User: The target is a helix-turn-helix protein from Bacillota.

Target sequence: MIQERKVHENVELIRVAKGVTKKYIADKLGLSLQGYRHIGNGAVSLDVERLKIIADALGEDVKIFFKSELTDEVINRINNSIHNK

Starting antibody Fv, with heavy (HC) and light (LC) chains each numbered sequentially: VH: EVQLQESGPSLVKPSQTLSLTCSVTGDSDLDDRRSWIRKFPGNKLEYMGYIYGNVITYYHPSLKSRISITRDTSKNQHYLQLSSVTTEDTATYYCANENPTYWGEGTLVTVSA VL: DIVLTQSPATLSVTPGDSVSLSCRASQSIGEDIHWYQQKSHESPRLLIKYSNELQSGIPSRFSGSGSGTDFTLSINSVETEDFGMYFCQQLFIRPYTFGGGTKLEIK

Predicted complex (target, then binder):
Amino acid sequence: MIQERKVHENVELIRVAKGVTKKYIADKLGLSLQGYRHIGNGAVSLDVERLKIIADALGEDVKIFFKSELTDEVINRINNSIHNK
Amino acid sequence: EVQLQESGPSLVKPSQTLSLTCSVTGDSDLDDRRSWIRKFPGNKLEYMGYIYGNVITYYHPSLKSRISITRDTSKNQHYLQLSSVTTEDTATYYCANENPTYWGEGTLVTVSA
Amino acid sequence: DIVLTQSPATLSVTPGDSVSLSCRASQSIGEDIHWYQQKSHESPRLLIKYSNELQSGIPSRFSGSGSGTDFTLSINSVETEDFGMYFCQQLFIRPYTFGGGTKLEIK
Repeated sequence: MIQERKVHENVELIRVAKGVTKKYIADKLGLSLQGYRHIGNGAVSLDVERLKIIADALGEDVKIFFKSELTDEVINRINNSIHNK
Repeated sequence: EVQLQESGPSLVKPSQTLSLTCSVTGDSDLDDRRSWIRKFPGNKLEYMGYIYGNVITYYHPSLKSRISITRDTSKNQHYLQLSSVTTEDTATYYCANENPTYWGEGTLVTVSA
Repeated sequence: DIVLTQSPATLSVTPGDSVSLSCRASQSIGEDIHWYQQKSHESPRLLIKYSNELQSGIPSRFSGSGSGTDFTLSINSVETEDFGMYFCQQLFIRPYTFGGGTKLEIK
């Protein structure tokens, strides 16, 4: 059984899969690098308005972060693109 | 303090597979990225690739047909396999974590007949 | 691939001098650049993150600046332990690339 991940965990997986830096996301959010690190590791709550900005910055529909199955589908697409090209 | 150490053979014959192990001690709270970098003779550095969260891998395009990066979280180790080596793969190999923040000591691998 | 051009290739100085090392990117990379020091027979050591963030444990005589394509590592009052190689690395777009290095040597 695949365990459902928290939203911030799915965000970090997509960020890394796309090669996007924490600094870039922090800048898009108007936060310091440390401010984003706390969101990414779950020490600070990730509100919906910030999630929308993150989704836009990552070029994904916000809905994928709410379901690990959808997140995994995006990761698989990215991995296949990197390894097949 | 975080310490990384490479281990594996220092001499590999052409066409064989180069296999290295990185052992990490000291801290498990770091970013979940584990990577390999190599330094060629003449001081040219190449970021070979990484594994993140046991799921996400990235490989340098020039290597992606020959490289595999894996990890064993329970041993706090990550591994490099580079197949079909040639003398052009002679380099000092470093393991690292993050982007990188911490580098291993490096191990010279010579590919020679 | 993004090419990082470091200059000068070699910089000869006397301890106590202040120096600046240049790294120029072939396209804009924002502030996504790290600086490393590598002394003889040692592994690289991270000095500066994201253009201007000093890594923990690095002396304050090191500083970094720049955005876009032109970046500078500055060393205020070089000490004898500072001699060695300095590399920049971009983390903006994969493959992540390094500059060719600047050798800081004693005059």

Model: All structures here are computed rather than measured, as is every verdict on whether a mutation strengthens, weakens or maintains binding.

User: What does HC Ile56→Arg do?

Model: It comes out far behind the starting design, our reference, in the prediction. Ile56, in CDR-H2, rests against target Leu13, Val16 and Ala17. The arginine variant has no reliable pose, but a long, charged side chain probably suits that hydrophobic patch poorly.

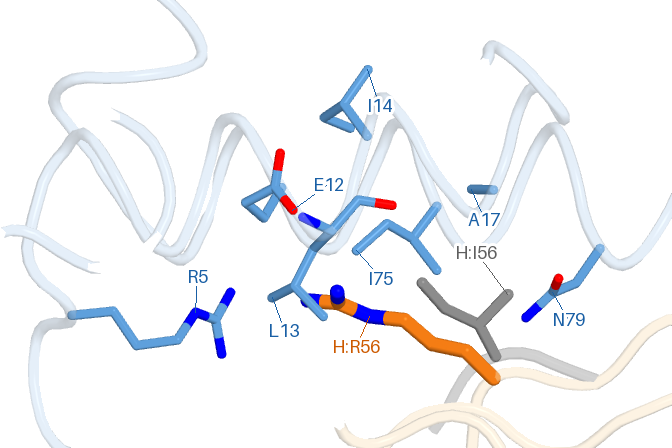
HC Ile56→Arg overlaid on the earlier pose near target Leu13 and Ala17, with the old side chain gray, the new one orange and target residues blue. Only one of the repeated predictions is pictured each time, with dashes for its possible hydrogen bonds; the text follows the consensus of the predictions, so the two can differ.

User: What about HC Tyr52→Trp, Tyr58→Thr and Tyr59→Asp with LC Lys49→Leu?

Model: The prediction puts this variant far behind. In the reference, HC Tyr52 covers target Leu13 and Val16, HC Tyr58 and Tyr59 have no consistent contact, and LC Lys49 sits near the similarly charged target Arg37. Removing that repulsion could help in principle, but the complex cannot be modelled with confidence, and no single mutation can be blamed.

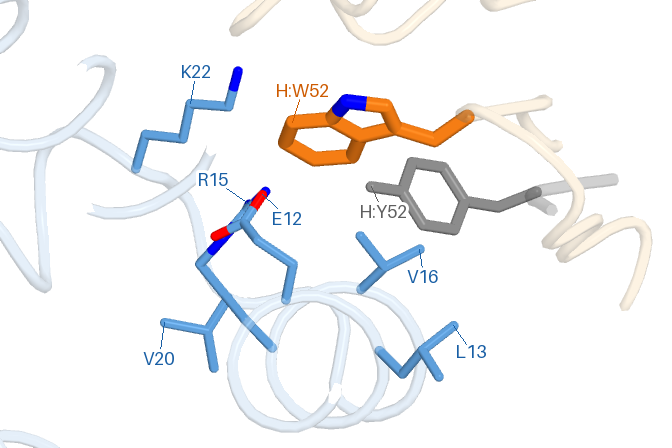
HC Tyr52→Trp with target Glu12, Leu13, Arg15 and Val16.

User: And HC Tyr52→Leu with LC Arg94→Asn?

Model: This pair also comes out far behind in the prediction, with its placement uncertain. It removes the ring lying against target Leu13 and Val16, along with the CDR-L3 arginine that hydrogen-bonds to the backbone of target Ala17. The shorter replacements may not reach those partners.

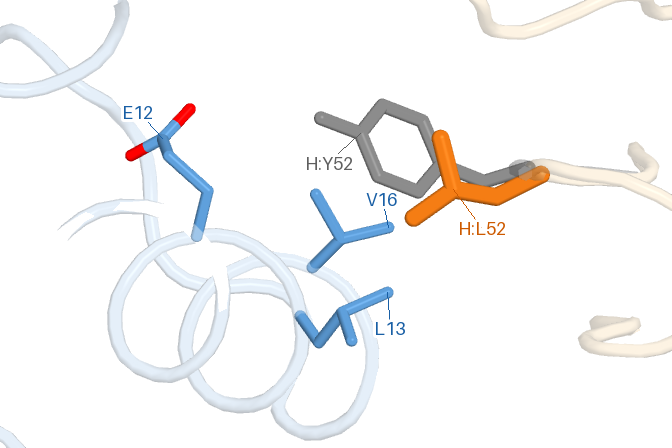
HC Tyr52→Leu overlaid on the earlier pose beside target Glu12, Leu13 and Val16.

User: How do LC Tyr50→Lys and Leu91→Lys fare?

Model: They fall far behind in the prediction. LC Tyr50 leans on target Lys23 and Leu33, while LC Leu91 grazes target Thr21. No dependable pose emerges, though trading nonpolar surface for positive charge seems a poor match for this lysine-rich region.

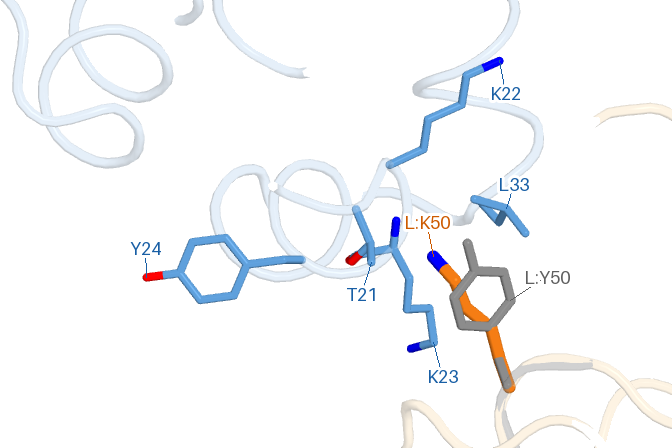
LC Tyr50→Lys overlaid on the earlier pose near target Thr21, Lys22, Lys23 and Leu33.

User: What happens with HC Ile56→Val?

Model: It comes out far ahead in the prediction and becomes the reference. Valine keeps the contacts with target Leu13, Val16 and Ala17 and adds Ile75. LC Arg94 gains a hydrogen bond to the backbone of target Val16, although target Lys23 loses its salt bridge with LC Glu31 and its contact with LC Tyr50. One methylene fewer may let the loop settle more snugly while staying hydrophobic.

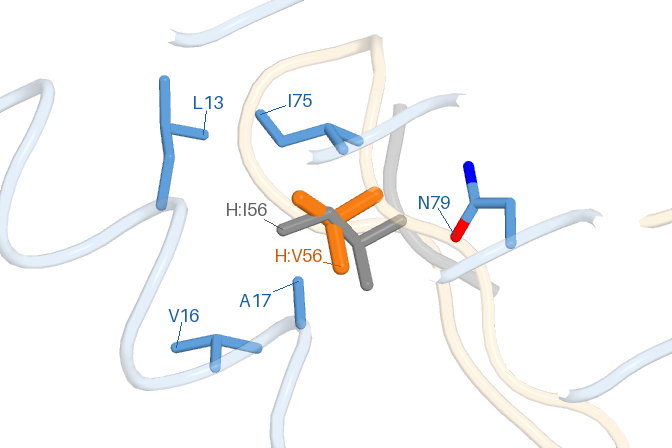
HC Ile56→Val among target Leu13, Val16, Ala17 and Ile75.

User: From there, what about HC Tyr50→Val and Val56→Asn?

Model: That variant lands far behind in the prediction, without a trustworthy pose. HC Tyr50 normally touches target Val16 and hydrogen-bonds to its backbone, which a valine side chain cannot do. Asparagine meanwhile brings a polar amide to the hydrophobic patch. Either could be costly.

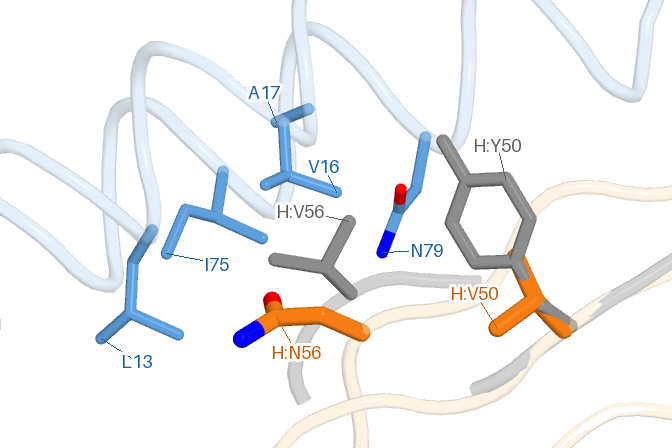
HC Tyr50→Val and Val56→Asn overlaid on the earlier pose near target Leu13, Val16, Ala17 and Ile75.

User: And HC Asp31→Leu with HC Tyr50→Thr?

Model: In the prediction they come out far behind, and the docking is unresolved. Leucine cannot reproduce the salt bridge from HC Asp31, in CDR-H1, to target Lys22. Threonine has a hydroxyl but probably lacks tyrosine's reach toward target Val16.

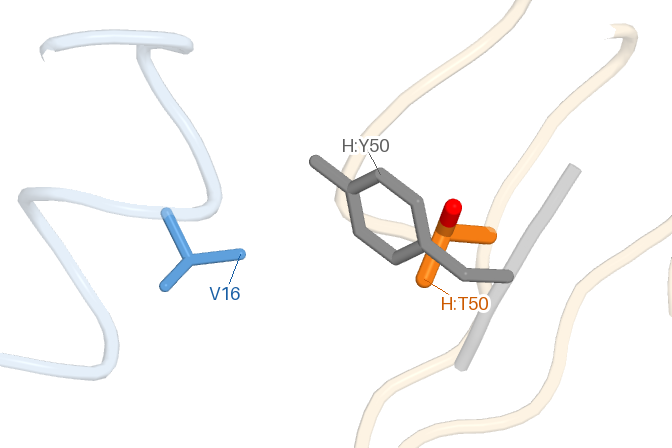
HC Tyr50→Thr beside target Val16.

User: What does HC Gly53→Asp change?

Model: It comes out behind in the prediction. Glycine only brushes target Leu13, whereas aspartate sits against it, and contacts form from HC Tyr58 to target Ile82 and from LC Tyr50 to target Lys23. However, the backbone of HC Val55 loses its hydrogen bond to target Asn79. A side chain here may disturb the shape of CDR-H2.

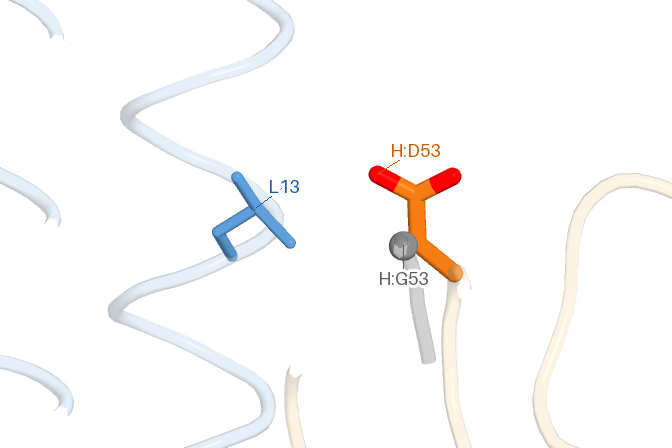
HC Gly53→Asp next to target Leu13.

User: How about HC Arg33→Met and Tyr50→Asn?

Model: The prediction places them behind the reference. Methionine makes fuller contact with target Val16 than arginine did, but asparagine gives up both the tyrosine's packing and its hydrogen bond there. LC Tyr50 regains target Lys23, while LC Glu53 loses a salt bridge with target Arg37. Methionine may partly cover for the missing ring, though it is not tested alone.

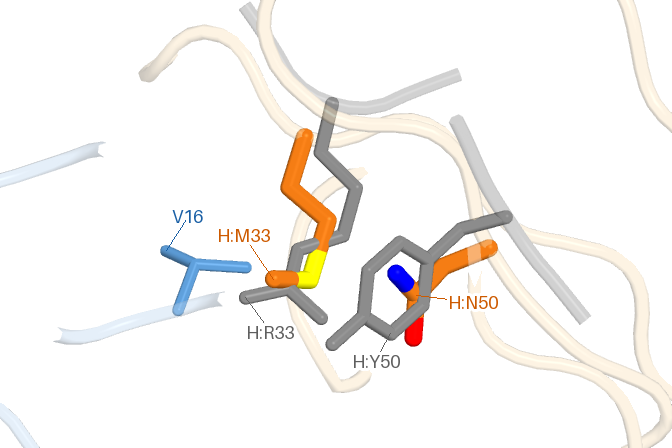
HC Arg33→Met and Tyr50→Asn around target Val16.

User: What of HC Gly53→Asn with HC Tyr58→Phe?

Model: This variant is behind in the prediction too. Asparagine meets target Leu13, and phenylalanine loses the tyrosine's faint contact with target Ile82 and His83. As with aspartate at 53, the hydrogen bond from the HC Val55 backbone to target Asn79 disappears, suggesting that the loop prefers glycine, although the phenylalanine may contribute.

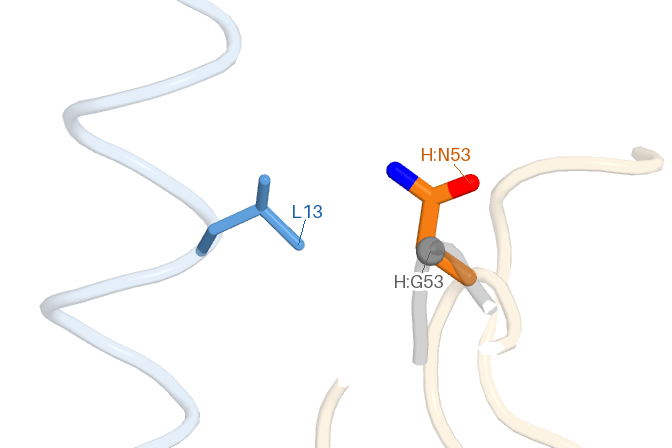
HC Gly53→Asn next to target Leu13.

User: And HC Tyr50→Lys alone?

Model: It comes out far behind in the prediction and yields no credible pose. Lysine can donate a hydrogen bond, but it is charged and flexible. The tyrosine probably matters because its rigid ring both covers target Val16 and holds a hydroxyl at that residue's backbone.

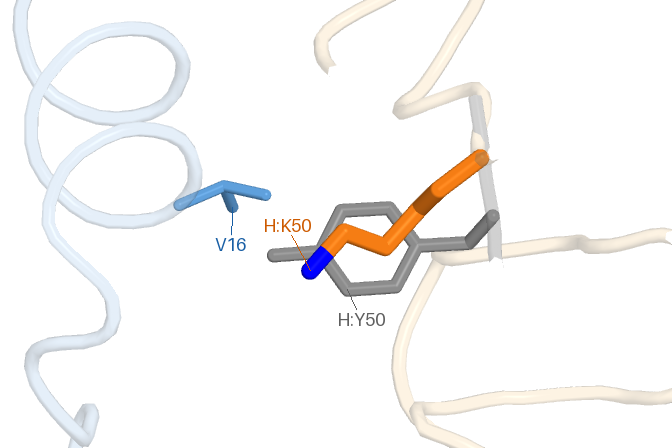
HC Tyr50→Lys beside target Val16.

User: What about HC Val55→Arg and Asn99→Glu with LC Glu31→Asp and Asp32→Gln?

Model: Together they come out far ahead in the prediction, making this the new reference. HC Arg55 keeps valine's contact with target Leu13 and forms a salt bridge with target Asp72, despite nearby target Arg5; the backbone bond to target Asn79 is gone. HC Glu99 just reaches target Lys22, Leu33 and Arg37, where asparagine had no stable contact.

In CDR-L1, light touches become a salt bridge from LC Asp31 to target Lys23, albeit near target Asp27, and a hydrogen bond with close packing from LC Gln32 to target Thr21. LC Tyr50 picks up target Thr21 and Lys23, and LC Arg94 exchanges its bond to target Val16 for contact with Lys18. HC Val56 loses target Leu13, and LC Glu53 loses target Arg37. Better polar pairing plausibly explains the gain, but the credit cannot be divided.

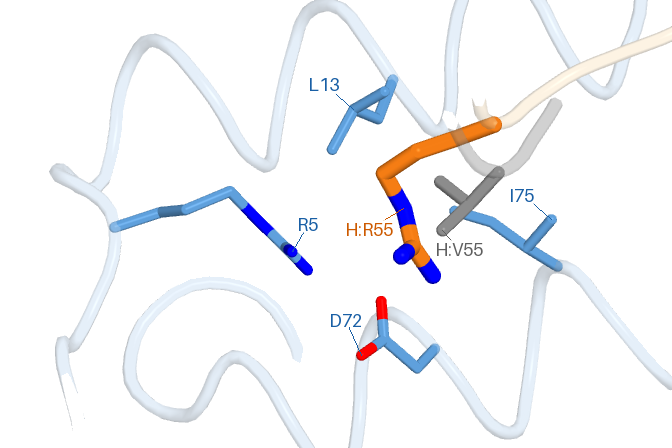
HC Val55→Arg with target Arg5, Leu13, Asp72 and Ile75.

User: How do HC Asp32→Val and Tyr59→Ser with LC Asp31→Asn and Leu91→Gly compare?

Model: They trail far behind in the prediction, with no convincing pose. HC Asp32 has no regular target contact, but HC Tyr59 now rests on target His83, and LC Leu91 skims target Gly19 and Thr21. Shrinking the latter two may leave gaps, and neutral LC Asn31 cannot form the salt bridge with target Lys23.

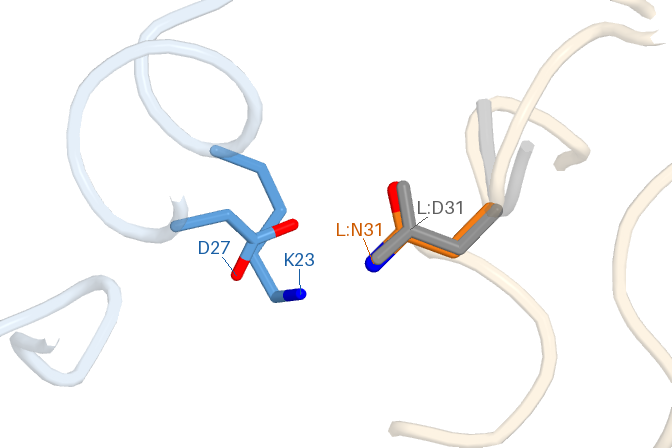
LC Asp31→Asn overlaid on the earlier pose near target Lys23 and Asp27.

User: And HC Arg55→Tyr and Val56→Ala with LC Arg94→Tyr and Tyr96→Trp?

Model: Here the predicted result is far behind the reference. HC Tyr55 loses the salt bridge with target Asp72, and HC Ala56 lets go of target Val16, Ala17 and Ile75. LC Tyr94 hydrogen-bonds to the backbone of target Val16 instead of Ala17 and reaches target Ile82, while LC Trp96 loses the hydrogen bond to the backbone of target Gly19. HC Arg33 also ends up near the like charge of target Arg15. New contacts elsewhere, such as LC Leu91 with target Thr21, apparently do not compensate.

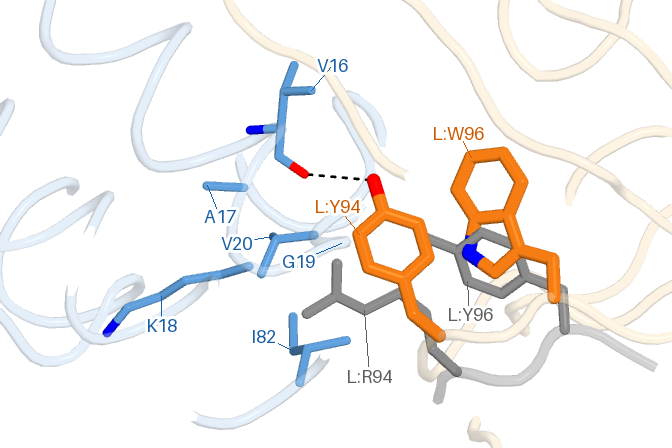
LC Arg94→Tyr and Tyr96→Trp near target Val16, Ala17, Gly19 and Ile82.

User: What do HC Pro100→Gly and Thr101→Asp do?

Model: They come out ahead in the prediction and are carried into the reference. Proline only grazed target Arg37, and neither new CDR-H3 residue holds a target contact. Nearby HC Glu98 gains a salt bridge with target Arg15, while HC Lys64 loses a hydrogen bond to the backbone of target Lys85. The benefit seems indirect, perhaps from a loop freer to position its acidic side chains.

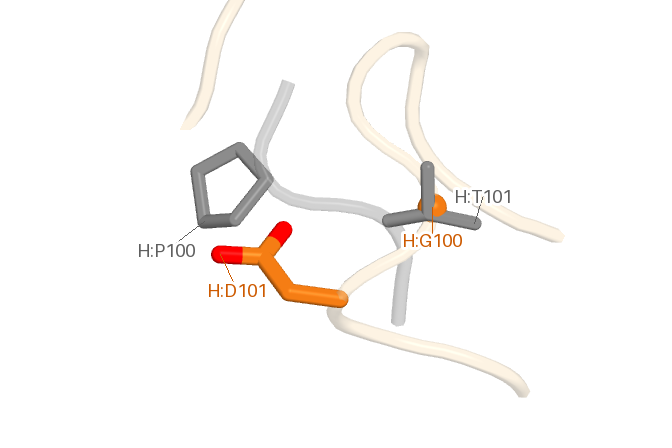
HC Pro100→Gly and Thr101→Asp, with the earlier binder overlaid on the new pose and no target residue close enough to draw.

User: What about LC Tyr50→Ser?

Model: The prediction leaves it far behind. Tyrosine spans target Thr21, Lys23 and Leu33, and serine keeps none of these contacts. The interface shifts too: HC Arg33 leaves target Val16 and LC Arg94 leaves target Lys18, though HC Val56 regains target Leu13 and LC Arg94 bonds to the Val16 backbone again. The ring's broad surface appears to be what counts.

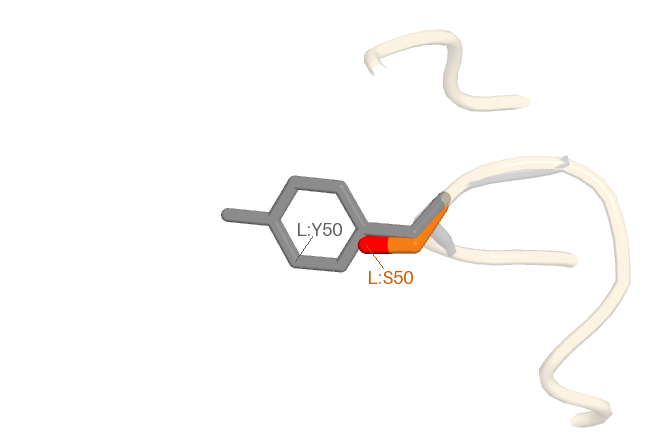
LC Tyr50→Ser, with the earlier binder overlaid on the new pose and no target residue near enough to draw.

User: And HC Tyr58→Asn?

Model: It comes out behind in the prediction. In this reference the tyrosine lies against target Ile82, whereas asparagine finds no lasting partner, probably being too short and polar for that hydrophobic side chain.

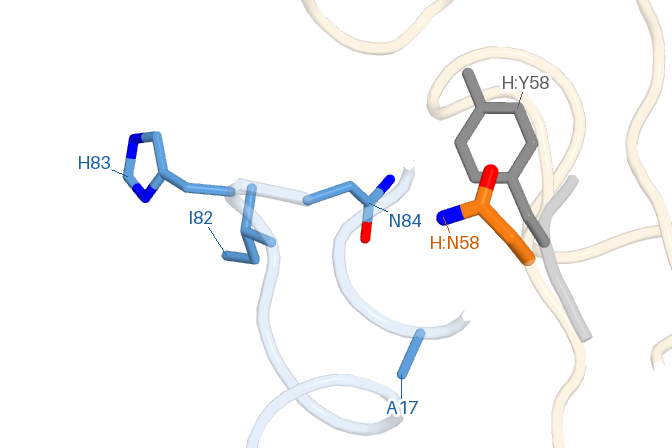
HC Tyr58→Asn near target Ala17, Ile82 and His83.

User: Which design is best overall, and what does this target want?

Model: The best carries HC Val55→Arg, Ile56→Val, Asn99→Glu, Pro100→Gly and Thr101→Asp, plus LC Glu31→Asp and Asp32→Gln. It comes out far ahead of the start in the prediction, with a confidently modelled interface.

Its sequence: VH: EVQLQESGPSLVKPSQTLSLTCSVTGDSDLDDRRSWIRKFPGNKLEYMGYIYGNRVTYYHPSLKSRISITRDTSKNQHYLQLSSVTTEDTATYYCANEEGDYWGEGTLVTVSA VL: DIVLTQSPATLSVTPGDSVSLSCRASQSIGDQIHWYQQKSHESPRLLIKYSNELQSGIPSRFSGSGSGTDFTLSINSVETEDFGMYFCQQLFIRPYTFGGGTKLEIK

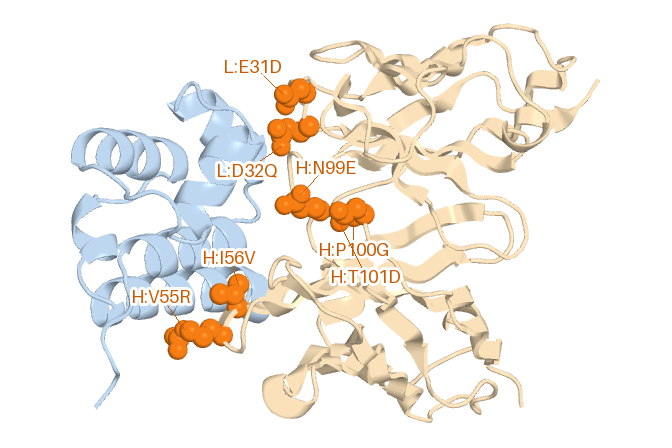
The whole final complex, with the target pale blue, the binder pale orange and side chains that differ from the start as orange spheres.

The predictions favor a close hydrophobic fit over target Leu13, Val16, Ala17, Ile75 and Ile82, with valine at HC 56, tyrosines at HC 50, 52 and 58, and glycine at HC 53. LC Tyr50 supplies another ring across target Thr21, Lys23 and Leu33. Hydrogen bonds run from HC Tyr50, LC Arg94 and LC Tyr96 to the backbone of target Val16, Ala17 and Gly19, respectively, and from LC Gln32 to target Thr21.

Around these, they favor complementary charges: HC Arg55 for target Asp72, HC Glu98 for target Arg15, HC Glu99 for target Lys22 and Arg37, and LC Asp31 for target Lys23. Support for these pairs, as for HC Tyr52 and the CDR-L3 residues, comes from modelled contacts and combined mutations. The predictions disfavor arginine at HC 56, a side chain at HC 53, and swapping the contacting tyrosines for small or positively charged residues.